An exposed protein surface that mixes aromatic rings with charged side chains poses a double problem: a partner must cover the rings while compensating any polar groups it takes out of water. The strands and loops of a CHC2 zinc finger domain-containing protein from an unclassified Faecalibacterium presented such a surface to a helical minibinder of 74 residues. All structures and binding effects described here were computed, and none was measured.

Target sequence: MSLYQKIKSAITVRQVGEMYGMEPDRHGMVCCPFHSDSDPSMKLNDTYYYCFGCGANGDAIDLTAKLFDLNPRQAAEKLASDFGLDPDKPPANAIALPPPSAA

Starting binder, the initial working design: QVKKLKKKIKKILKKKKAFYNFIVRFYRRKGLNLDDDEDYRMFQDQLQEGFEIMEEKLKKLRKALKKLKKKKKN

Here is the predicted structure of the unmutated complex.
Amino acid sequence: MSLYQKIKSAITVRQVGEMYGMEPDRHGMVCCPFHSDSDPSMKLNDTYYYCFGCGANGDAIDLTAKLFDLNPRQAAEKLASDFGLDPDKPPANAIALPPPSAA
Amino acid sequence: QVKKLKKKIKKILKKKKAFYNFIVRFYRRKGLNLDDDEDYRMFQDQLQEGFEIMEEKLKKLRKALKKLKKKKKN
């Protein structure tokens, strides 16, 4: 299983948004960071993001790449590091922090 | 104004088409087979989820447009 496939199976796009400081509502909507918007217009689902305002879209790797101006490999490596999923690197002995409260 | 509301409706319909094209393109990259019942159900679920907000906005605008046309005739 490639790093790319491991990320897709283990990390939702919503989780990526939450990891990097977004606060999706119960419908998965946030203000888009890629264009000026006073209202939530970007949807974060399990498998994709899509902005109804500017049309920005993609999967978890695409979102990370655009947020940090990275190529797809760099974005995948960043996600693996930040979520502790890199099978080729020992974990930093960090217990995965719980996601923001589900309750 | 009727003209302003028609313009807003046209914009939302354009956004619906753009989202539809995205969803088709996105899931084709993942090997979606629309002849498979499970894949077709997943595709429809994702499409409906994205359309929900736009359909709500269209419903409100069409109601407002209908009221303005009725008021203008009377």

The first variant carried p.Met54Gln in helix 2. The contacts of binder Met54 were unknown, because the starting design could not be placed reliably on the target. Predicted affinity showed a large improvement, and the variant became the working design. Gln54 lay against target Phe52. An amide may have suited a partly exposed position beside the ring, although this contact hardly explained so large a change.

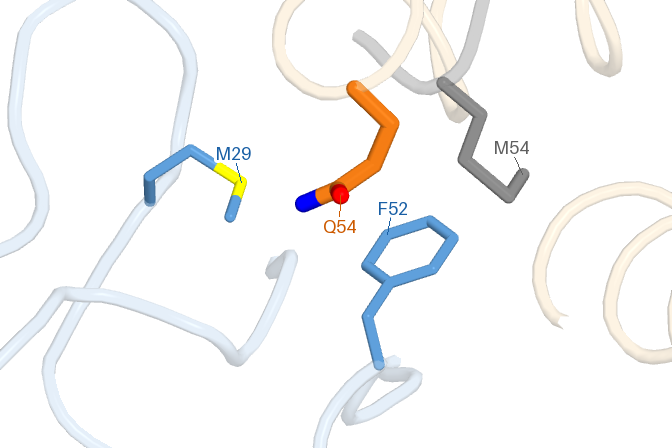
The p.Met54Gln site with target Met29 and Phe52, the old side chain in gray, the new in orange and target residues in blue. Only one of the repeated predictions is pictured each time, with dashes for its possible hydrogen bonds; a bond that most other predictions lack is treated as absent in the text.

In p.Phe19Asn + p.Phe26Met + p.Tyr27Lys + p.Glu52Gln, three aromatic residues of helix 1 and an acid of helix 2 were replaced. Binder Phe19 had rested on target Tyr48, Tyr50 and Phe52, and binder Phe26 on target Thr47, Tyr48, Gly58 and Asp59. Binder Tyr27 had grazed target Thr47 and Tyr48, while binder Glu52 had hydrogen-bonded to target His27 and paired with target Lys43. The bottom line was far poorer predicted binding. No credible complex emerged, plausibly because aromatic packing was lost, though no single substitution could be blamed.

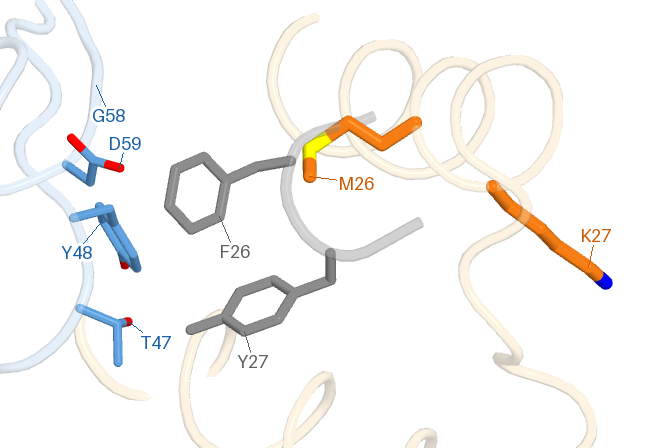
The p.Phe26Met + p.Tyr27Lys sites, superposed on the earlier design's pose, with target Thr47, Tyr48, Gly58 and Asp59.

The next variant combined p.Lys15Arg + p.Phe22Trp + p.Phe26Tyr + p.Ile53Gly. In binder helix 1, Lys15 had touched target Phe52, Phe22 had met target Tyr48, Tyr50 and Asn57, and Phe26 had covered the patch around target Thr47. In helix 2, Ile53 had leaned on target His27 and Met29. The outcome was a predicted gain in binding, and all four substitutions were carried forward. New hydrogen bonds joined Arg15 to the backbone of target Phe52, Trp22 to target Asn57, and Tyr26 to the backbone and side chain of target Thr47. Gly53 kept only faint contact. Elsewhere, binder Lys30 no longer lay near the like charge of target Lys8, and binder Gln46 lost its hydrogen bond to target Asn45. Adding hydrogen bonds while preserving ring packing probably helped, but the credit could not be divided.

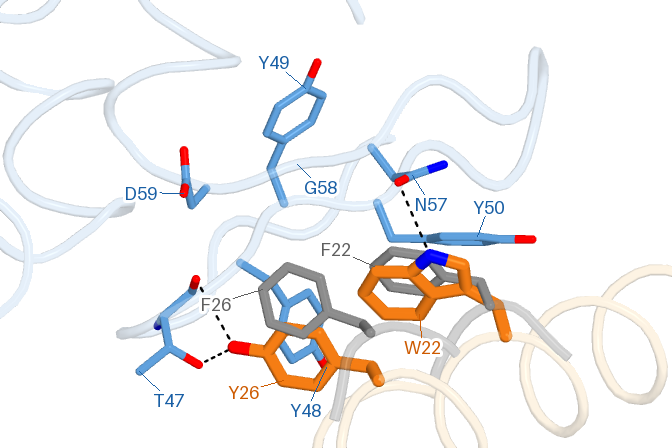
The p.Phe22Trp + p.Phe26Tyr sites with target residues including Thr47, Tyr48, Tyr50 and Asn57.

With p.Arg15Asn + p.Glu56Ala, each helix was altered. Binder Arg15 had packed against target Phe52 and bonded to its backbone, while binder Glu56 had formed a salt bridge with target Arg26 and a hydrogen bond with target His27. For this variant, the computed strength of binding shrank. Asn15 retained only the packing, and Ala56 scarcely reached target His27. The missing polar links at either position could have been responsible.

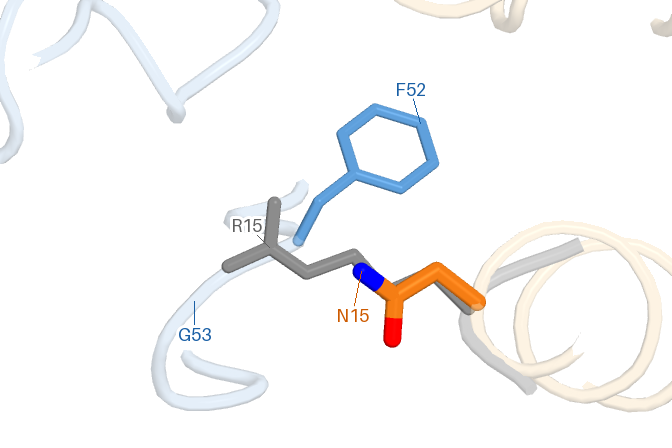
The p.Arg15Asn site with target Phe52 and Gly53.

The pair p.Phe19Met + p.Gly53Met replaced the ring lying on target Tyr48, Tyr50 and Phe52 and the glycine that skimmed target His27 and Met29. If these substitutions were made, binding was expected to be far poorer. The binder had no dependable placement. Flexible methionine may have been a poor replacement for a flat ring, or too bulky at position 53.

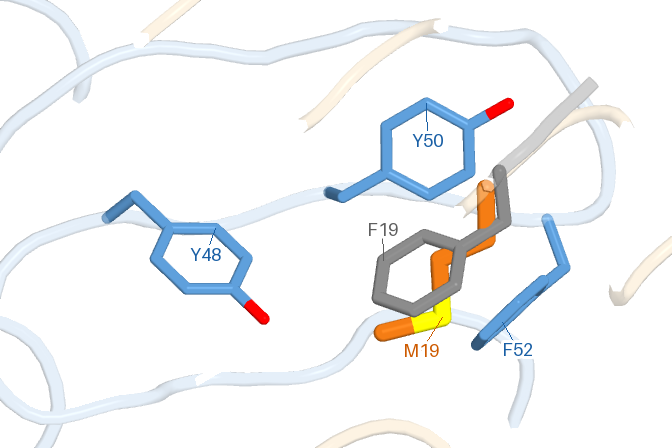
The p.Phe19Met site with target Tyr48, Tyr50 and Phe52.

Another variant carried p.Ala18Gly + p.Tyr26Phe + p.Leu32Ile + p.Lys57Arg. In binder helix 1, Ala18 had brushed target Tyr50, and Tyr26 had bonded to target Thr47. Loop residue Leu32 had no lasting partner, and Lys57 in helix 2 had hydrogen-bonded to the backbone of target Pro40. Modelled recognition of the target was far poorer than in the working design. Phe26 still met target Tyr48 but lacked the hydroxyl that had held Thr47. The other substituted positions behaved as before, while binder Glu52 lost its salt bridge to target Lys43. The missing hydroxyl and glycine's tendency to loosen a helix were both possible causes.

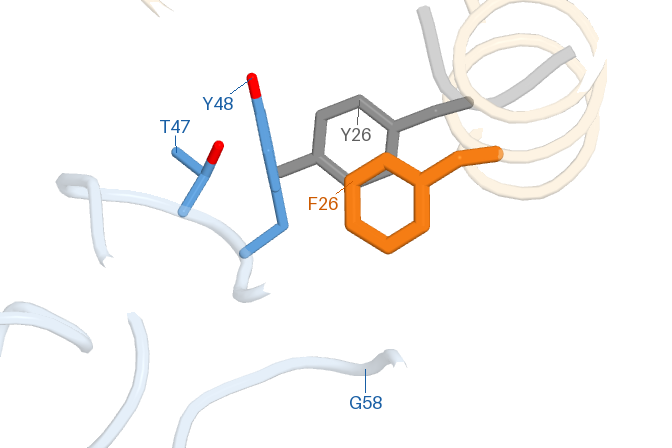
The p.Tyr26Phe site with target Thr47, Tyr48 and Gly58.

In p.Phe19Met + p.Glu56Asp, the ring facing the target's aromatic cluster was exchanged, and the acid engaging target Arg26 and His27 was shortened. Predicted affinity declined steeply from that of the working design. No trustworthy arrangement remained to inspect. The recurrence of Met19 cast suspicion on it, although aspartate's shorter reach might also have mattered.

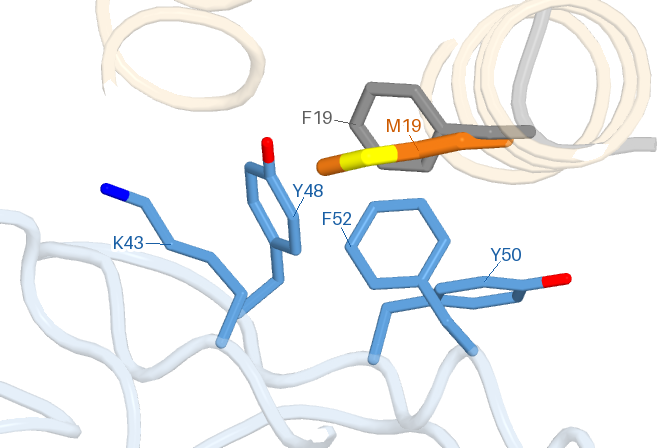
The p.Phe19Met site with target Lys43, Tyr48, Tyr50 and Phe52.

The single substitution p.Glu49Ile concerned a helix 2 glutamate that had made a salt bridge and a backbone hydrogen bond with target Lys43, as well as a hydrogen bond with target Asn45. On balance, predicted binding was about the same, and the working design kept Glu49. Ile49 preserved only the backbone bond, and binder Phe51 lost contact with target Phe52. The carboxylate's interactions apparently brought little net benefit, perhaps because water competed for the same partners.

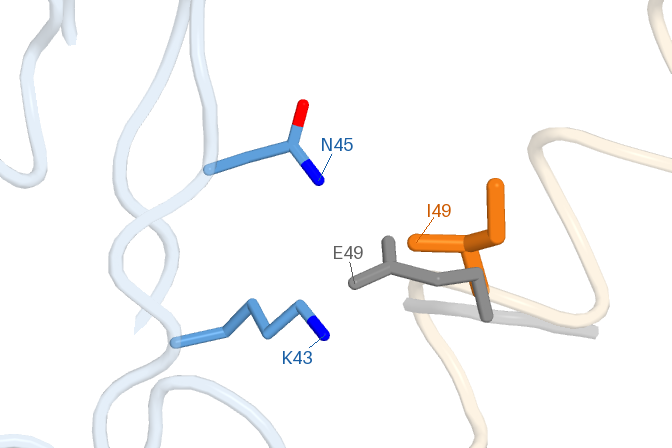
The p.Glu49Ile site with target Lys43 and Asn45.

The variant p.Phe19Met + p.Glu56Asn replaced the ring on target Tyr48, Tyr50 and Phe52 and neutralized the acid paired with target Arg26. The computed outcome was a large loss of binding, with no well-defined complex. Met19 had now fared alike with three different companions, which suggested it as the common cause without isolating it.

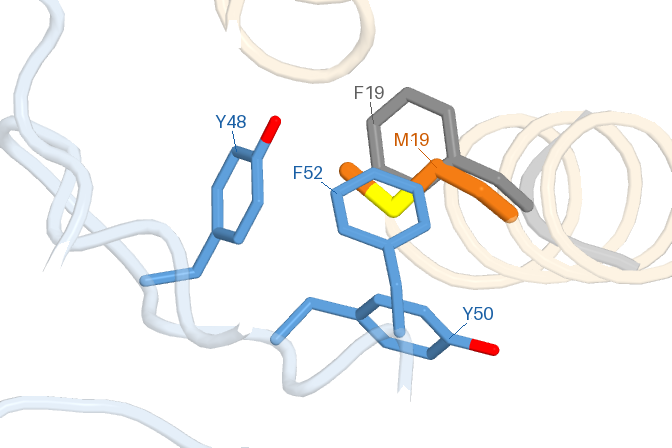
The p.Phe19Met site beside the rings of target Tyr48, Tyr50 and Phe52.

With p.Ala18Val, a branched side chain replaced a methyl group in light contact with target Tyr50. The predicted strength of binding fell sharply. Val18 touched that tyrosine just as lightly, but binder Phe51 parted from target Phe52, and binder Glu52 lost its salt bridge to target Lys43. The local contacts did not explain the result. Valine, like glycine, favors helices less than alanine does and may have disturbed the seating of helix 1.

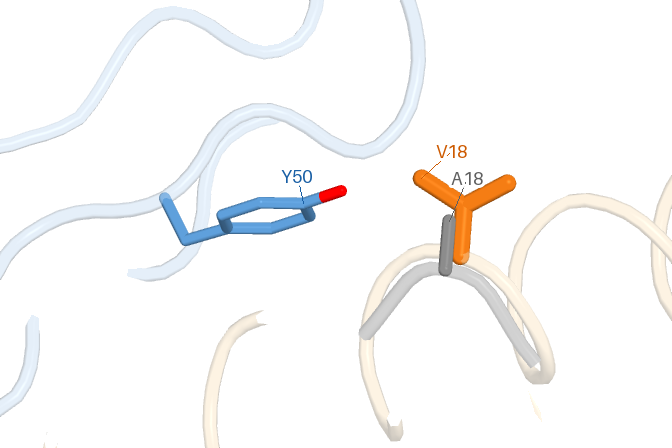
The p.Ala18Val site with target Tyr50.

The substitution p.Glu49Asp removed one methylene from the acid that had engaged target Lys43 and Asn45. With this change, binding was expected to be poorer. Asp49 kept its links to target Lys43 but not to Asn45. Binder Tyr26 lost its bond to the side chain of target Thr47, binder Tyr27 engaged target Thr47 and Tyr48, and binder Lys30 approached the like-charged target Lys8. Since isoleucine had given up the Asn45 bond without evident cost, this wider rearrangement was the likelier cause.

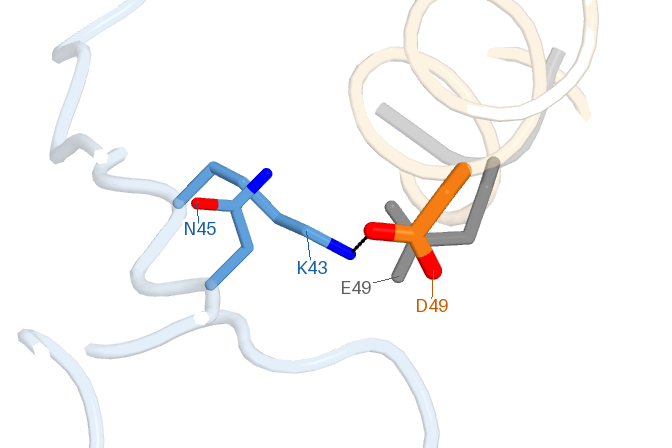
The p.Glu49Asp site with target Lys43 and Asn45.

In p.Glu52Ala + p.Lys57Leu, two charged residues of helix 2 became nonpolar. Binder Glu52 had packed against and hydrogen-bonded to target His27 while pairing with target Lys43, and binder Lys57 had bonded to the backbone of target Pro40. Predicted recognition improved, and both substitutions entered the working design. Ala52 still rested on target His27, whereas Leu57 had no persistent contact. The contacts alone did not account for the gain. A lower cost of shedding water, or a steadier helix, might have outweighed the lost bonds.

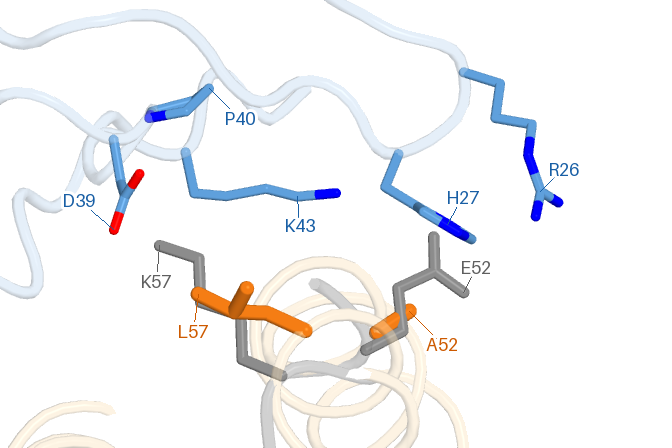
The p.Glu52Ala + p.Lys57Leu sites with target Arg26, His27, Asp39, Pro40 and Lys43.

The lone substitution p.Phe19Leu put an aliphatic group in place of the ring that had spanned target Tyr48, Tyr50 and Phe52. Computed affinity dropped far below that of the working design, and the binder could not be positioned with confidence. Hydrophobicity alone therefore seemed insufficient, and the cluster probably required the breadth and flatness of a ring.

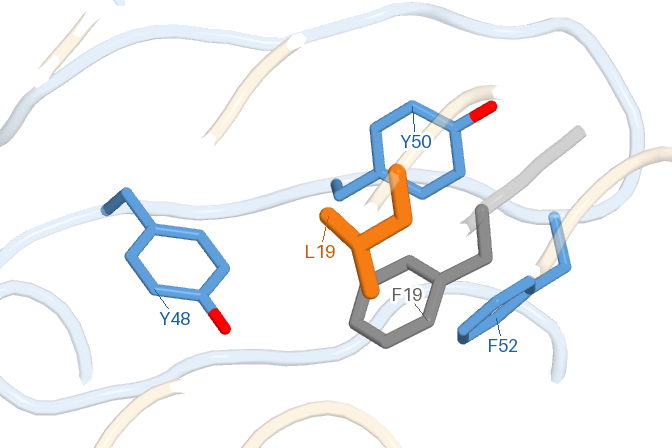
The p.Phe19Leu site with target Tyr48, Tyr50 and Phe52.

The combination p.Phe19Val + p.Glu49Ile + p.Phe51Arg + p.Ala52Ile altered the same ring and three residues of binder helix 2. Glu49 had engaged target Lys43 and Asn45, Phe51 had met target Phe52, and Ala52 had touched target His27. The net prediction was far poorer binding, without a reliable bound arrangement. Removal of binder Phe19 could have sufficed, so little could be inferred about the other substitutions.

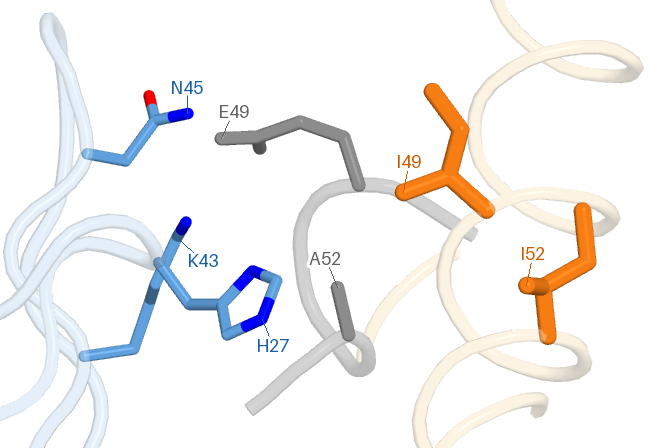
The p.Glu49Ile + p.Ala52Ile sites, superposed on the earlier design's pose, with target His27, Lys43 and Asn45.

With p.Gly53Ile, the original residue returned where glycine had only skirted target His27 and Met29. The outcome was a large predicted loss of binding, and no convincing complex was found. Isoleucine had packed here in an earlier working design, so its effect appeared to depend on context. The intervening substitutions may have left less room for it.

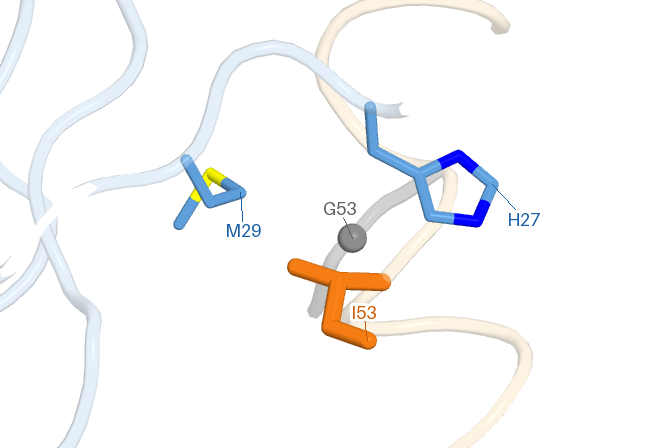
The p.Gly53Ile site with target His27 and Met29.

The variant p.Arg15Lys + p.Tyr26Leu changed two residues of binder helix 1. Arg15 had by then added a salt bridge with target Asp37 to its contacts with target Phe52, and Tyr26 had bonded to target Thr47 while lying on target Tyr48. The modelled strength of binding shrank greatly. Both replacements kept the packing but lost the polar links, suggesting that charge and bulk could not stand in for the guanidinium and hydroxyl groups. Their separate contributions remained unresolved.

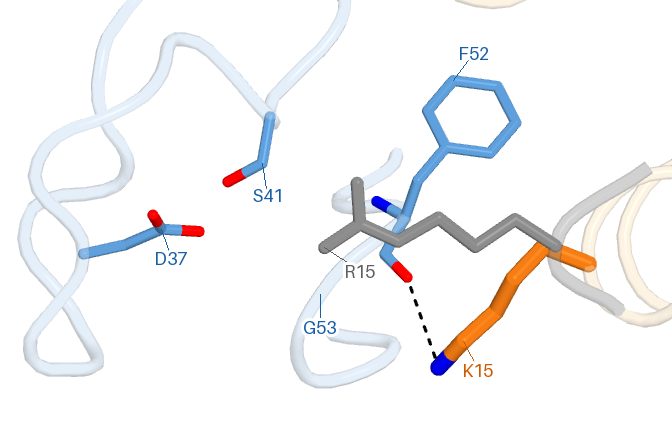
The p.Arg15Lys site with target Asp37, Ser41, Phe52 and Gly53.

The best design overall carried p.Lys15Arg + p.Phe22Trp + p.Phe26Tyr + p.Glu52Ala + p.Ile53Gly + p.Met54Gln + p.Lys57Leu. It had a confidently modelled interface and was predicted to bind far better than the starting design.

Final sequence: QVKKLKKKIKKILKRKKAFYNWIVRYYRRKGLNLDDDEDYRMFQDQLQEGFAGQEELLKKLRKALKKLKKKKKN

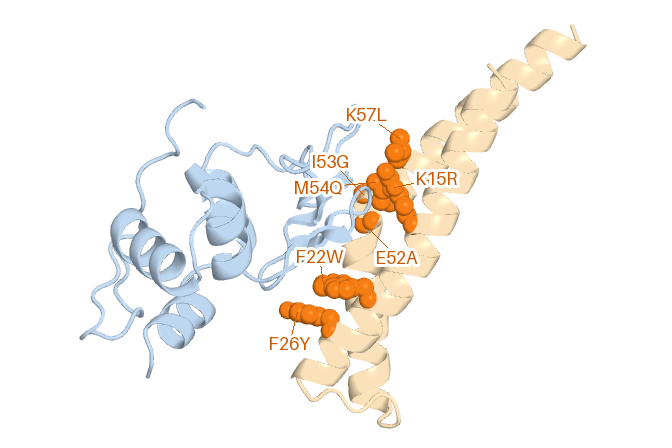
The whole final complex, with the target in pale blue, the binder in pale orange and side chains differing from the start as orange spheres.

The predictions favored a binder whose first helix covered target Tyr48, Tyr50 and Phe52 with flat side chains. The clearest requirement there was phenylalanine at binder position 19. Around it, binder Arg15, Trp22 and Tyr26 combined packing with polar links to target Asp37, Phe52, Asn57 and Thr47, although none was tested alone. On helix 2, the predictions favored Gln54 against target Phe52 and, less certainly, Glu56 opposite target Arg26 and His27. Binder Phe51 and Ala52 supplied further packing, the latter favored jointly with Leu57, while position 49 accepted glutamate or isoleucine. Binder positions 18 and 53 did best as alanine and glycine despite their slight contact. The changes to avoid were nonaromatic residues at 19, valine at 18, aspartate at 49, renewed bulk at 53, and probably any loss of the hydrogen-bonding groups at 15 and 26.